# Fitting a minibinder to an antirepressor protein

The surface this binder covers runs from a pair of target helices, across a loop rich in aromatic residues, to an exposed strand. The target is an antirepressor C-terminal domain-containing protein from the Bacteroidota/Chlorobiota group, and the binder is a 70-residue helical miniprotein.

Target sequence: MSIRTVEIERLQAIADREDLLPKELRSLGLVLVFDILYNAEAYTRNSEERGGFWGVHFSHRLRREADVKLYLHDYLATEERFFRNSRGASQSHHVYIITMKGFELLRRLKKEAGIE

Starting binder: SDFDFKLELFKYLYKQLSPEDKKEVRKDVREQIKEYKEMDPNNPEEIHARGFPPPENGEKYYQLADDLEQ

Backbone model:
Amino acid sequence: MSIRTVEIERLQAIADREDLLPKELRSLGLVLVFDILYNAEAYTRNSEERGGFWGVHFSHRLRREADVKLYLHDYLATEERFFRNSRGASQSHHVYIITMKGFELLRRLKKEAGIE
Amino acid sequence: SDFDFKLELFKYLYKQLSPEDKKEVRKDVREQIKEYKEMDPNNPEEIHARGFPPPENGEKYYQLADDLEQ
């Protein structure tokens, strides 16, 4: 059993704790909120760590609504990011990044779950 | 690893989905892995910027599609 499986079980143990979420986020569910914030924090921080994982696709419908709600309540912001494509040209795309408010929520959820 | 955690979290959330949403997620994962295989592994800046895993995690990413079919 990997250490990652233990951390998932810890998160599962608090998944039904709606009281751990701000009122405006309770309809989304704790684990989905955690997933979006966890990935946004990793992506925001990580031009260096290569922690990016192309989105949670089951959330194109759920996540798009969830992403928008987190953005509207200031847990996420948008940012234009640039990269050099295979032809050497600069391109850009818009991404969600974590705000300080989002980070504080993520940190609190990690603490409640016992995840570092 | 951090990537292992992200994969397990993705699978957990996938299991909670309706059959219809699961079908859409499987389709999206297959399309993304196809796109990933076509990217230049020597251009890590583009791979990262588009949110794809680095090449050292490629095998685990390919395995994700098979894991979701179960």

At the start, the binder's first helix lays Phe5, Leu9 and Leu13 against the target's helices, and Phe10 against target Phe58. Its third helix meets the strand around target Phe83.

Every structure and binding effect described here is a computational prediction, with no measurement behind it. All mutations are in the binder, and each variant is compared with its parent, the best design so far.

## Leu13Phe/Pro54Thr

What follows from an aromatic ring at 13 and a threonine at 54? The pair is predicted to impair binding. Phe13 keeps leucine's contacts with target Val31, Leu32 and Asp35 and adds Phe58, while Thr54, in a loop, only grazes the target. Binder Leu9 loses target Phe34, so the larger ring may disturb neighbouring packing. The starting design remains the parent.

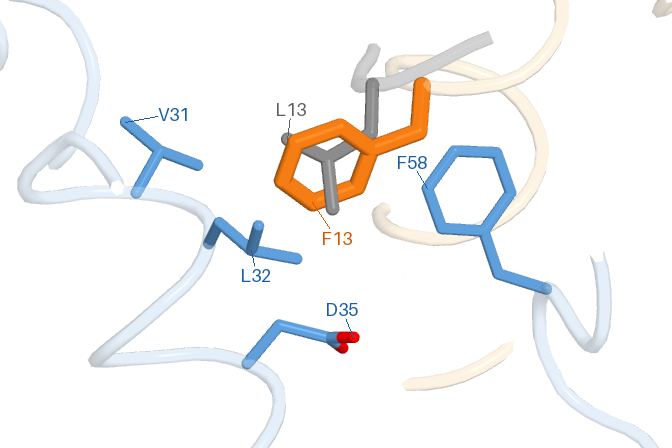
Leu13Phe beside target Val31, Leu32, Asp35 and Phe58, with the old side chain gray, the new one orange and target residues blue. Each close-up shows one of several predicted models, with close polar atoms joined by dashes; a bond that most other predictions lack is treated as absent in the text.

## Phe10Tyr/Glu46Asn

How does the binder fare with Tyr10 and Asn46? The modelled interface deteriorates. Tyr10 extends from target Phe58 to Val56 and His57, hydrogen-bonding to the latter's backbone. The shorter Asn46, however, gives up glutamate's packing on target Phe83 and Asn85, which may outweigh that gain. The parent stays.

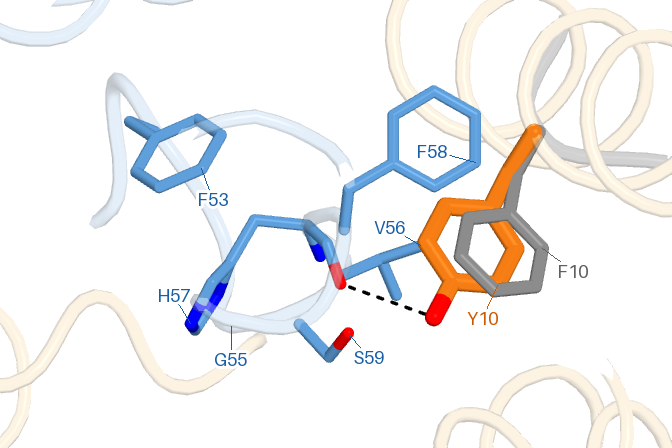
Phe10Tyr near target Val56, His57 and Phe58.

## Leu9Tyr/Pro44Phe/His48Tyr

What happens when three positions take new aromatic side chains? The predicted effect is strongly negative, and no reliable pose emerges. In the parent, Leu9 sits against target Ile8, Phe34 and Asp35, His48 meets target Asn46 and Ser47, and Pro44 has no steady contact. Crowding at 9 is plausible but unproven. The variant is dropped.

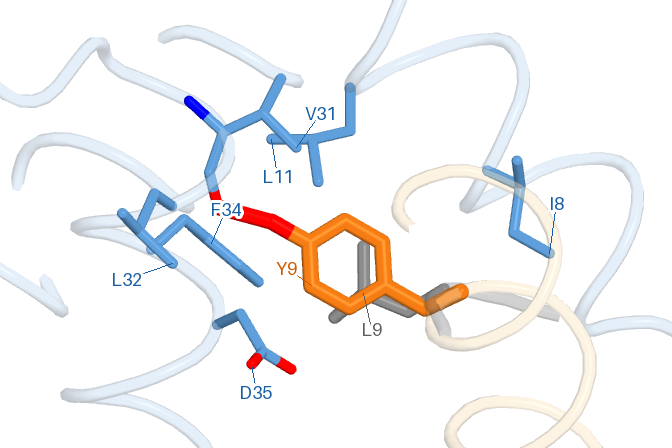
Leu9Tyr among target Ile8, Phe34 and Asp35.

## Asp4Gly/Leu9Phe/Pro53Glu

And phenylalanine at 9, with Gly4 and Glu53? This set is predicted to impair binding severely, again without a dependable pose. Asp4 and Pro53 only brush the target in the parent, so the change at 9 is a natural suspect, although glycine could also loosen the first helix. Nothing carries forward.

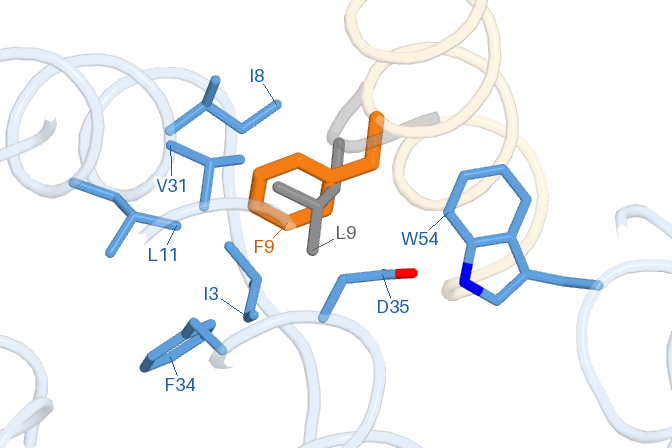
Leu9Phe near target Ile8, Phe34 and Asp35.

## Phe5Pro/Leu64Phe

What do Pro5 and Phe64 do together? The modelled interface deteriorates sharply, leaving the binder's placement uncertain. Phe5 had covered target Arg4, Glu7, Ile8, Phe34 and Tyr38, whereas Leu64 had no steady contact. Proline removes the ring and lacks the backbone NH used in helical hydrogen bonds, either of which could matter. The parent is kept.

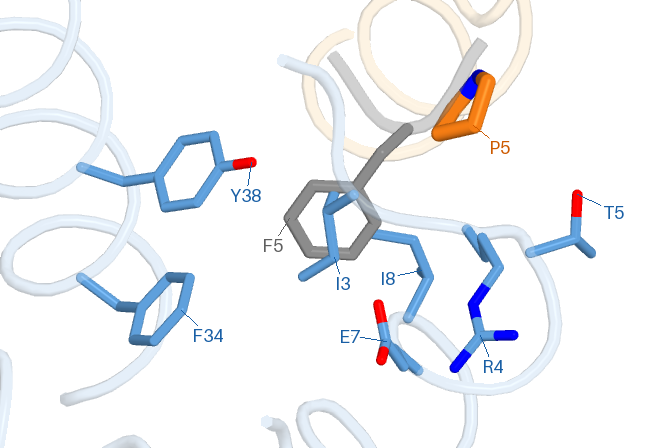
Phe5Pro beside target Arg4, Ile8, Phe34 and Tyr38.

## Phe3Lys/Glu45Leu

How does adding a charge at 3 and removing one at 45 play out? The predicted effect is strongly negative, with no trustworthy pose. The parent's Phe3 just reaches target Phe53, and its Glu45 rests on target Phe83 and Arg84. Losing an acid near that arginine may hurt, but the mutations cannot be separated. Neither is kept.

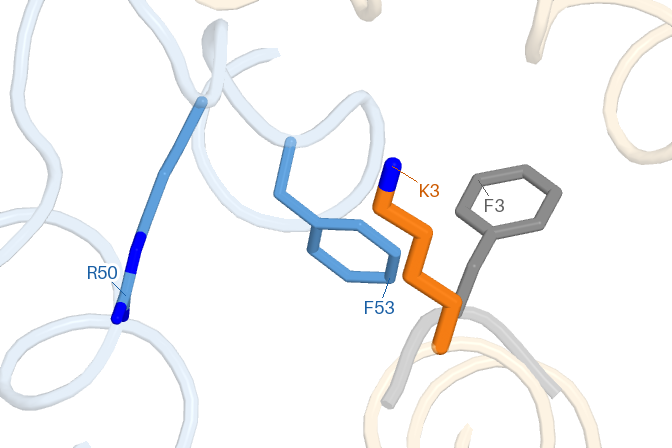
Phe3Lys near target Arg50 and Phe53.

## Leu7Met/Leu9Lys/Arg50Leu

What comes of Met7, Lys9 and Leu50? They are predicted to impair binding greatly, and the complex cannot be modelled with confidence. Lysine brings charge to a partly hydrophobic site, despite nearby target Asp35, and Leu50 replaces an arginine that lay on target Phe83. Leu7 had no stable contact. The parent stands.

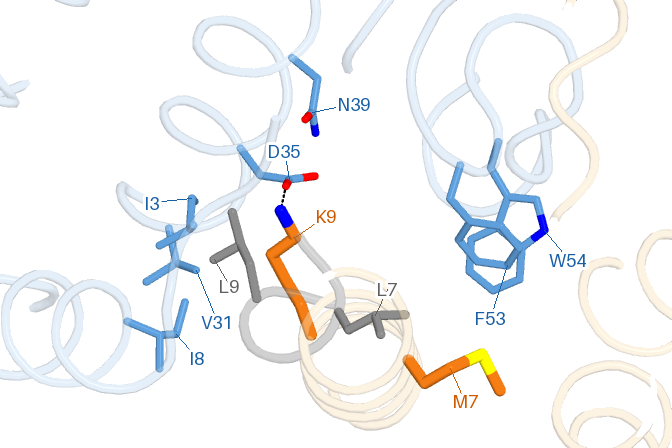
Leu9Lys and Leu7Met with target Ile8, Val31, Asp35 and Trp54.

## Val25Ala/Ala49Val

What if alanine and valine trade places? The modelled interface improves. Position 25 makes no steady target contact either way. Val49 keeps alanine's backbone hydrogen bond to target Tyr43 and its packing on Phe83, and also reaches Arg81. Elsewhere, binder Asp2 gains a salt bridge to target Arg45. Better filling beside the strand is a reasonable inference, though Val49 is not tested alone. This variant becomes the parent.

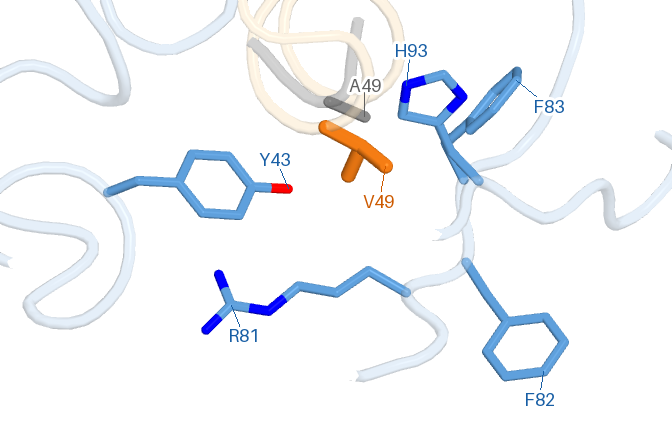
Ala49Val among target Tyr43, Arg81, Phe83 and His93.

## Glu45Gln/Phe52Asn

How do amides at 45 and 52 fare? The predicted effect is strongly negative. Glu45 had packed on target Phe83 and hydrogen-bonded to the Arg84 backbone, but Gln45 only skims Phe83. Position 52 remains marginal, and the binder shifts its pose. Glutamine is close to glutamate in size, so the missing charge may matter. The parent is retained.

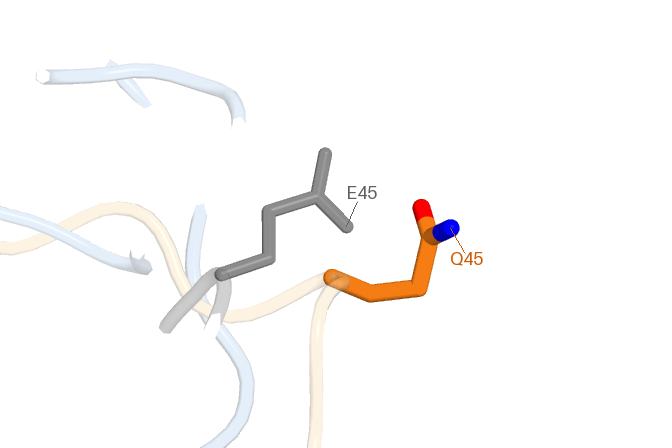
Glu45Gln with the old binder laid onto the new pose, where no target residue is close enough to be drawn.

## Ser1Glu/Pro53Asn

What is the effect of Glu1 and Asn53? They are predicted to impair binding. Glu1 comes lightly against target Arg45, where serine had no steady partner, and Asn53, like proline, only brushes the aromatic loop. Binder Lys6 loses target Trp54 and binder His48 loses target Tyr43, but the mutated residues' own contacts do not explain the result. Both are discarded.

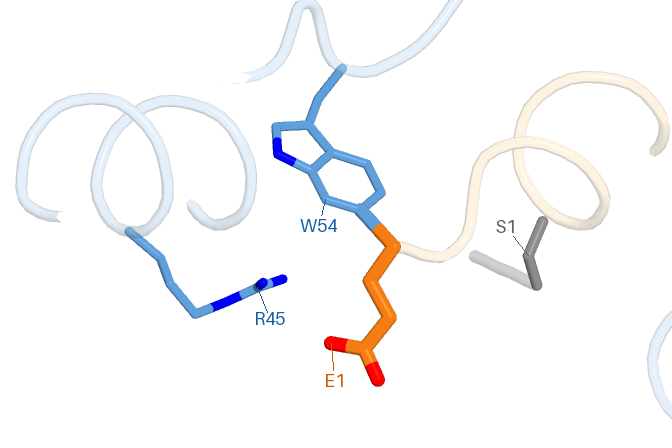
Ser1Glu near target Arg45 and Trp54, with the old binder laid onto the new pose.

## Phe10Tyr/Glu46Leu

How does Tyr10 do when paired with Leu46? The modelled interface deteriorates. Tyrosine again spreads across target Val56, His57 and Phe58, and leucine preserves the contact with target Phe83, but binder His48 leaves target Tyr43 and Asn46. Both Tyr10 variants also remove the acid at 46, so neither position can be singled out. The parent stays.

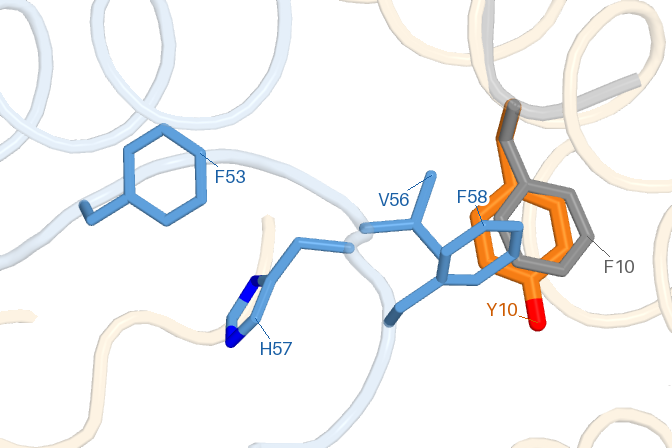
Phe10Tyr beside target Phe53, Val56, His57 and Phe58.

## Val29Ile/His48Arg/Val49Ala

What happens when alanine returns at 49, alongside Ile29 and Arg48? The predicted effect is negative. Arg48 hydrogen-bonds to target Asn46 and reaches Glu48, but lacks histidine's packing on Tyr43. Ala49 gains a backbone hydrogen bond to target His93 while losing Arg81, and position 29 still has no steady contact. Packing may count for more than added hydrogen bonds here. The variant is set aside.

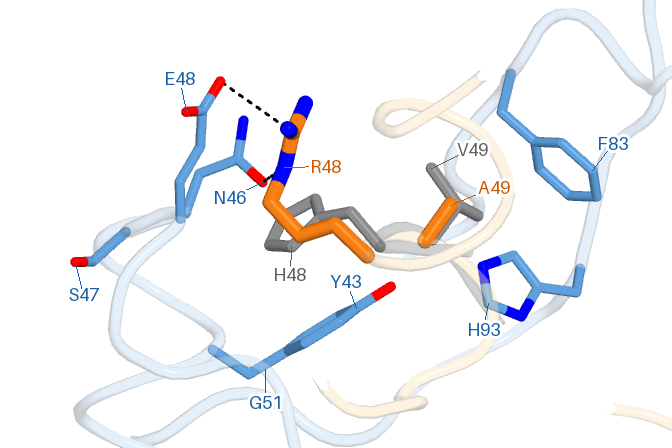
His48Arg and Val49Ala near target Tyr43, Asn46, Glu48, Phe83 and His93.

## Tyr12Leu/Glu24Gln/Leu64Glu

How do Leu12, Gln24 and Glu64 perform? This trio is predicted to impair binding. Leu12 keeps tyrosine's contacts with target Gln12 and Val31 and adds Ile8, while Gln24 turns a faint contact with target Arg61 into a hydrogen bond. These gains do not explain the outcome. Glu64, which has no steady target contact, might unsettle the binder's own fold. The parent is unchanged.

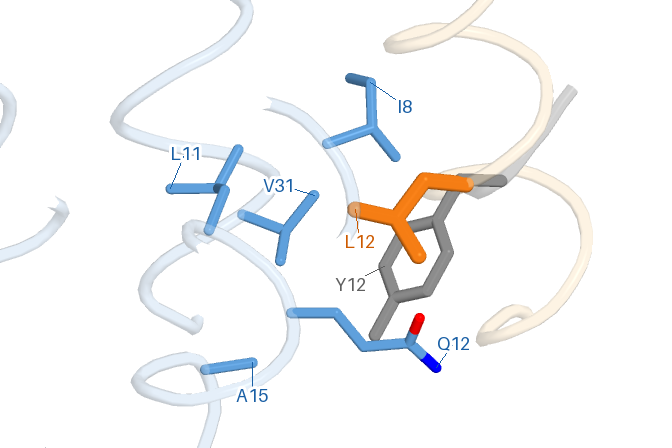
Tyr12Leu beside target Ile8, Gln12 and Val31.

## Leu9Asn/His48Tyr

What about a small polar residue at 9, with Tyr48? The modelled interface deteriorates. Asn9 hydrogen-bonds to target Asp35 but loses Ile8 and Phe34, and Tyr48 exchanges target Tyr43 and Asn46 for Glu48. The new hydrogen bond probably does not repay the lost packing. Leu9 and His48 stay.

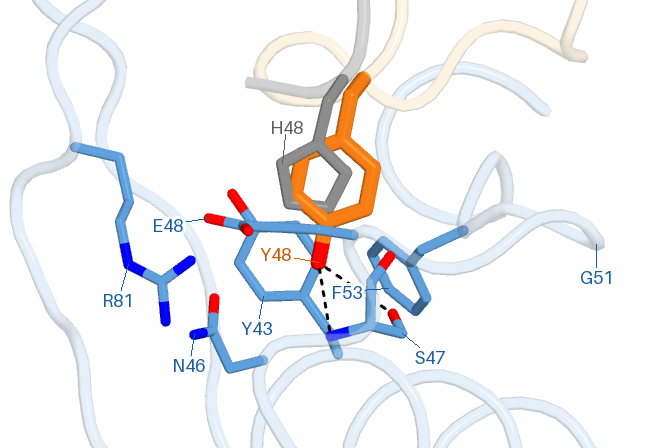
His48Tyr near target Tyr43, Asn46 and Glu48.

## Phe5Leu/Lys6Met/Lys15Arg

How does the first helix respond to Leu5, Met6 and Arg15? The combination is predicted to improve binding. Leu5 trades phenylalanine's contacts with target Glu7, Ile8 and Phe34 for Arg4, keeping Tyr38. Met6 retains target Asn39 and Phe53 and swaps Trp54 for Tyr38, while position 15 has no steady contact. Binder Glu8 gains a hydrogen bond to target Ser2. Uncharged methionine may suit these aromatic neighbours better than lysine, though the credit cannot be divided. All three enter the new parent.

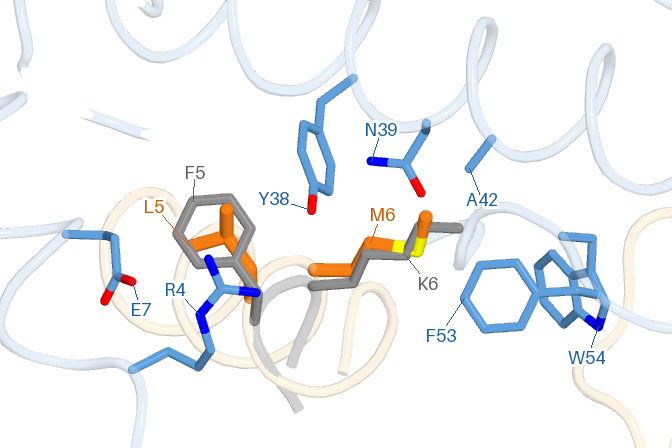
Lys6Met and Phe5Leu among target Arg4, Tyr38, Asn39 and Phe53.

## Glu46Arg/Phe52Tyr

What does a charge reversal at 46 do, together with Tyr52? The predicted effect is strongly negative. Arg46 loses glutamate's hold on target Phe83, and Tyr52 remains as peripheral as phenylalanine. Binder Val49 also loses its backbone hydrogen bond to target Tyr43. A positive charge may sit poorly near the strand's arginines. The parent is kept.

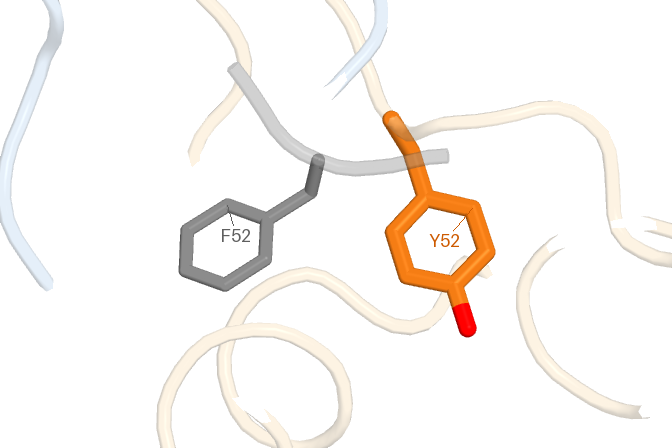
Phe52Tyr with the old binder laid onto the new pose and no target residue near enough to be drawn.

## Ser1Gly/Asn43Met

How do Gly1 and Met43 affect the complex? The modelled interface deteriorates markedly. Gly1 preserves the backbone hydrogen bond to target Arg4. Met43 packs on target Arg84 and Ser86 but gives up asparagine's hydrogen bond to the Arg84 backbone. The pose shifts and binder Glu45 leaves target Phe83, suggesting that Asn43 helps position the third helix. Neither mutation is adopted.

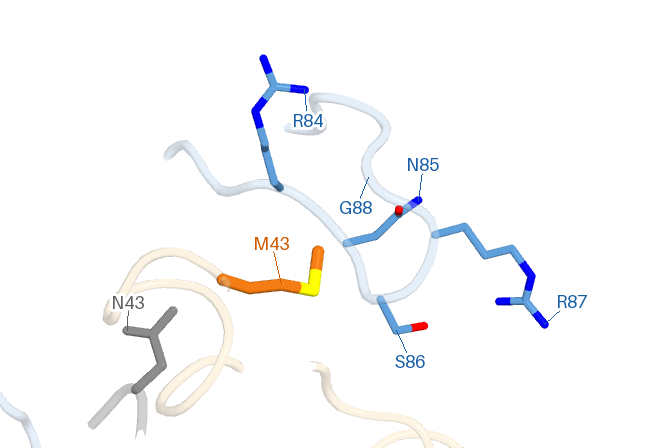
Asn43Met near target Arg84, Asn85 and Ser86, with the old binder laid onto the new pose.

## Asp28Leu/Val49Thr/Arg50Val

What results from Leu28, Thr49 and Val50? They are predicted to impair binding substantially. Leu28 packs on target Phe58, Arg61 and Leu62 but cannot replace aspartate's hydrogen bond to the His60 backbone. Thr49 keeps target Phe83 while losing Tyr43 and Arg81, and Val50 leaves Phe83, its backbone bonding to target His57. The loop and strand contacts may both suffer. The parent stands.

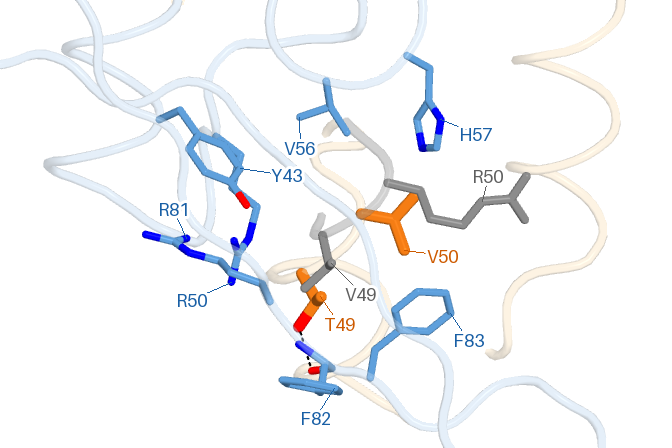
Val49Thr and Arg50Val with target Tyr43, His57, Arg81 and Phe83.

## Leu5Pro/Glu8Asp/Asp28Glu

What if two acids exchange lengths and proline enters at 5? The predicted effect is strongly negative. Pro5 keeps target Tyr38 but loses Arg4, and the shorter Asp8 no longer reaches target Ser2 or Arg4. Glu28 bonds to target His60, but the backbone bond and the Ser59 contact disappear. Proline may distort the first helix, as suspected earlier. The variant is dropped.

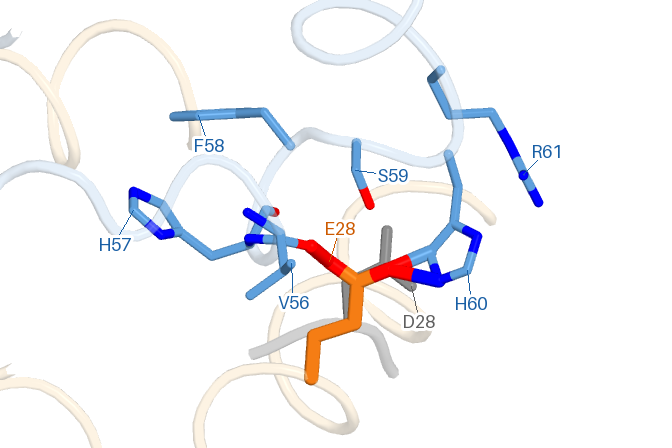
Asp28Glu near target Ser59, His60 and Arg61.

## The resulting design

The best design overall carries Phe5Leu/Lys6Met/Lys15Arg/Val25Ala/Ala49Val. Its interface is modelled with confidence, and it is predicted to bind far better than the starting design.

Final binder: SDFDLMLELFKYLYRQLSPEDKKEARKDVREQIKEYKEMDPNNPEEIHVRGFPPPENGEKYYQLADDLEQ

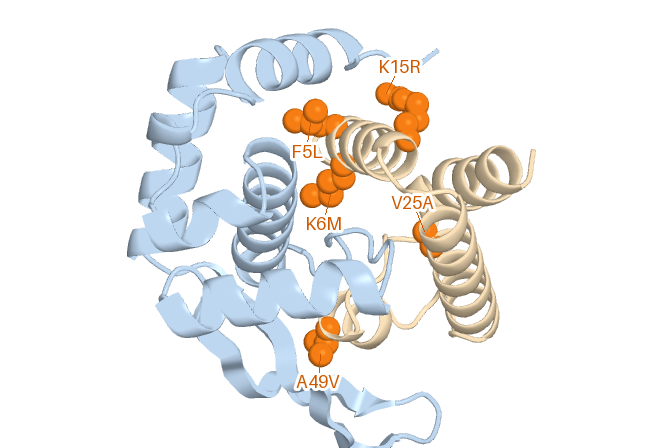
The whole final complex, with the target pale blue, the binder pale orange and side chains that differ from the start as orange spheres.

## What this target wants

Because mutations always came in groups, preferences at single positions are inferences. Along the binder's first helix, the predictions favor medium-sized hydrophobic side chains: Leu5 and Met6 around target Tyr38, Leu9 against target Ile8 and Phe34, and Leu13 against target Val31 and Leu32. Binder Phe10 and Tyr12 extend this packing, while Asp2 and Glu8 supply polar links to target Arg45 and Ser2.

At the strand, the predictions favor surrounding target Phe83 with binder Glu45, Glu46, Arg50 and the compact, nonpolar Val49, with His48 resting on target Tyr43. They also favor polar residues that bond to the target's backbone: Asn43 and Glu45 to Arg84, and Asp28 to His60.

They disfavor proline at 5, aromatic or polar replacements for Leu9, and removing the acid at 45 or 46. Extra contacts alone are a poor guide, since several variants gain them and are still predicted to bind less well.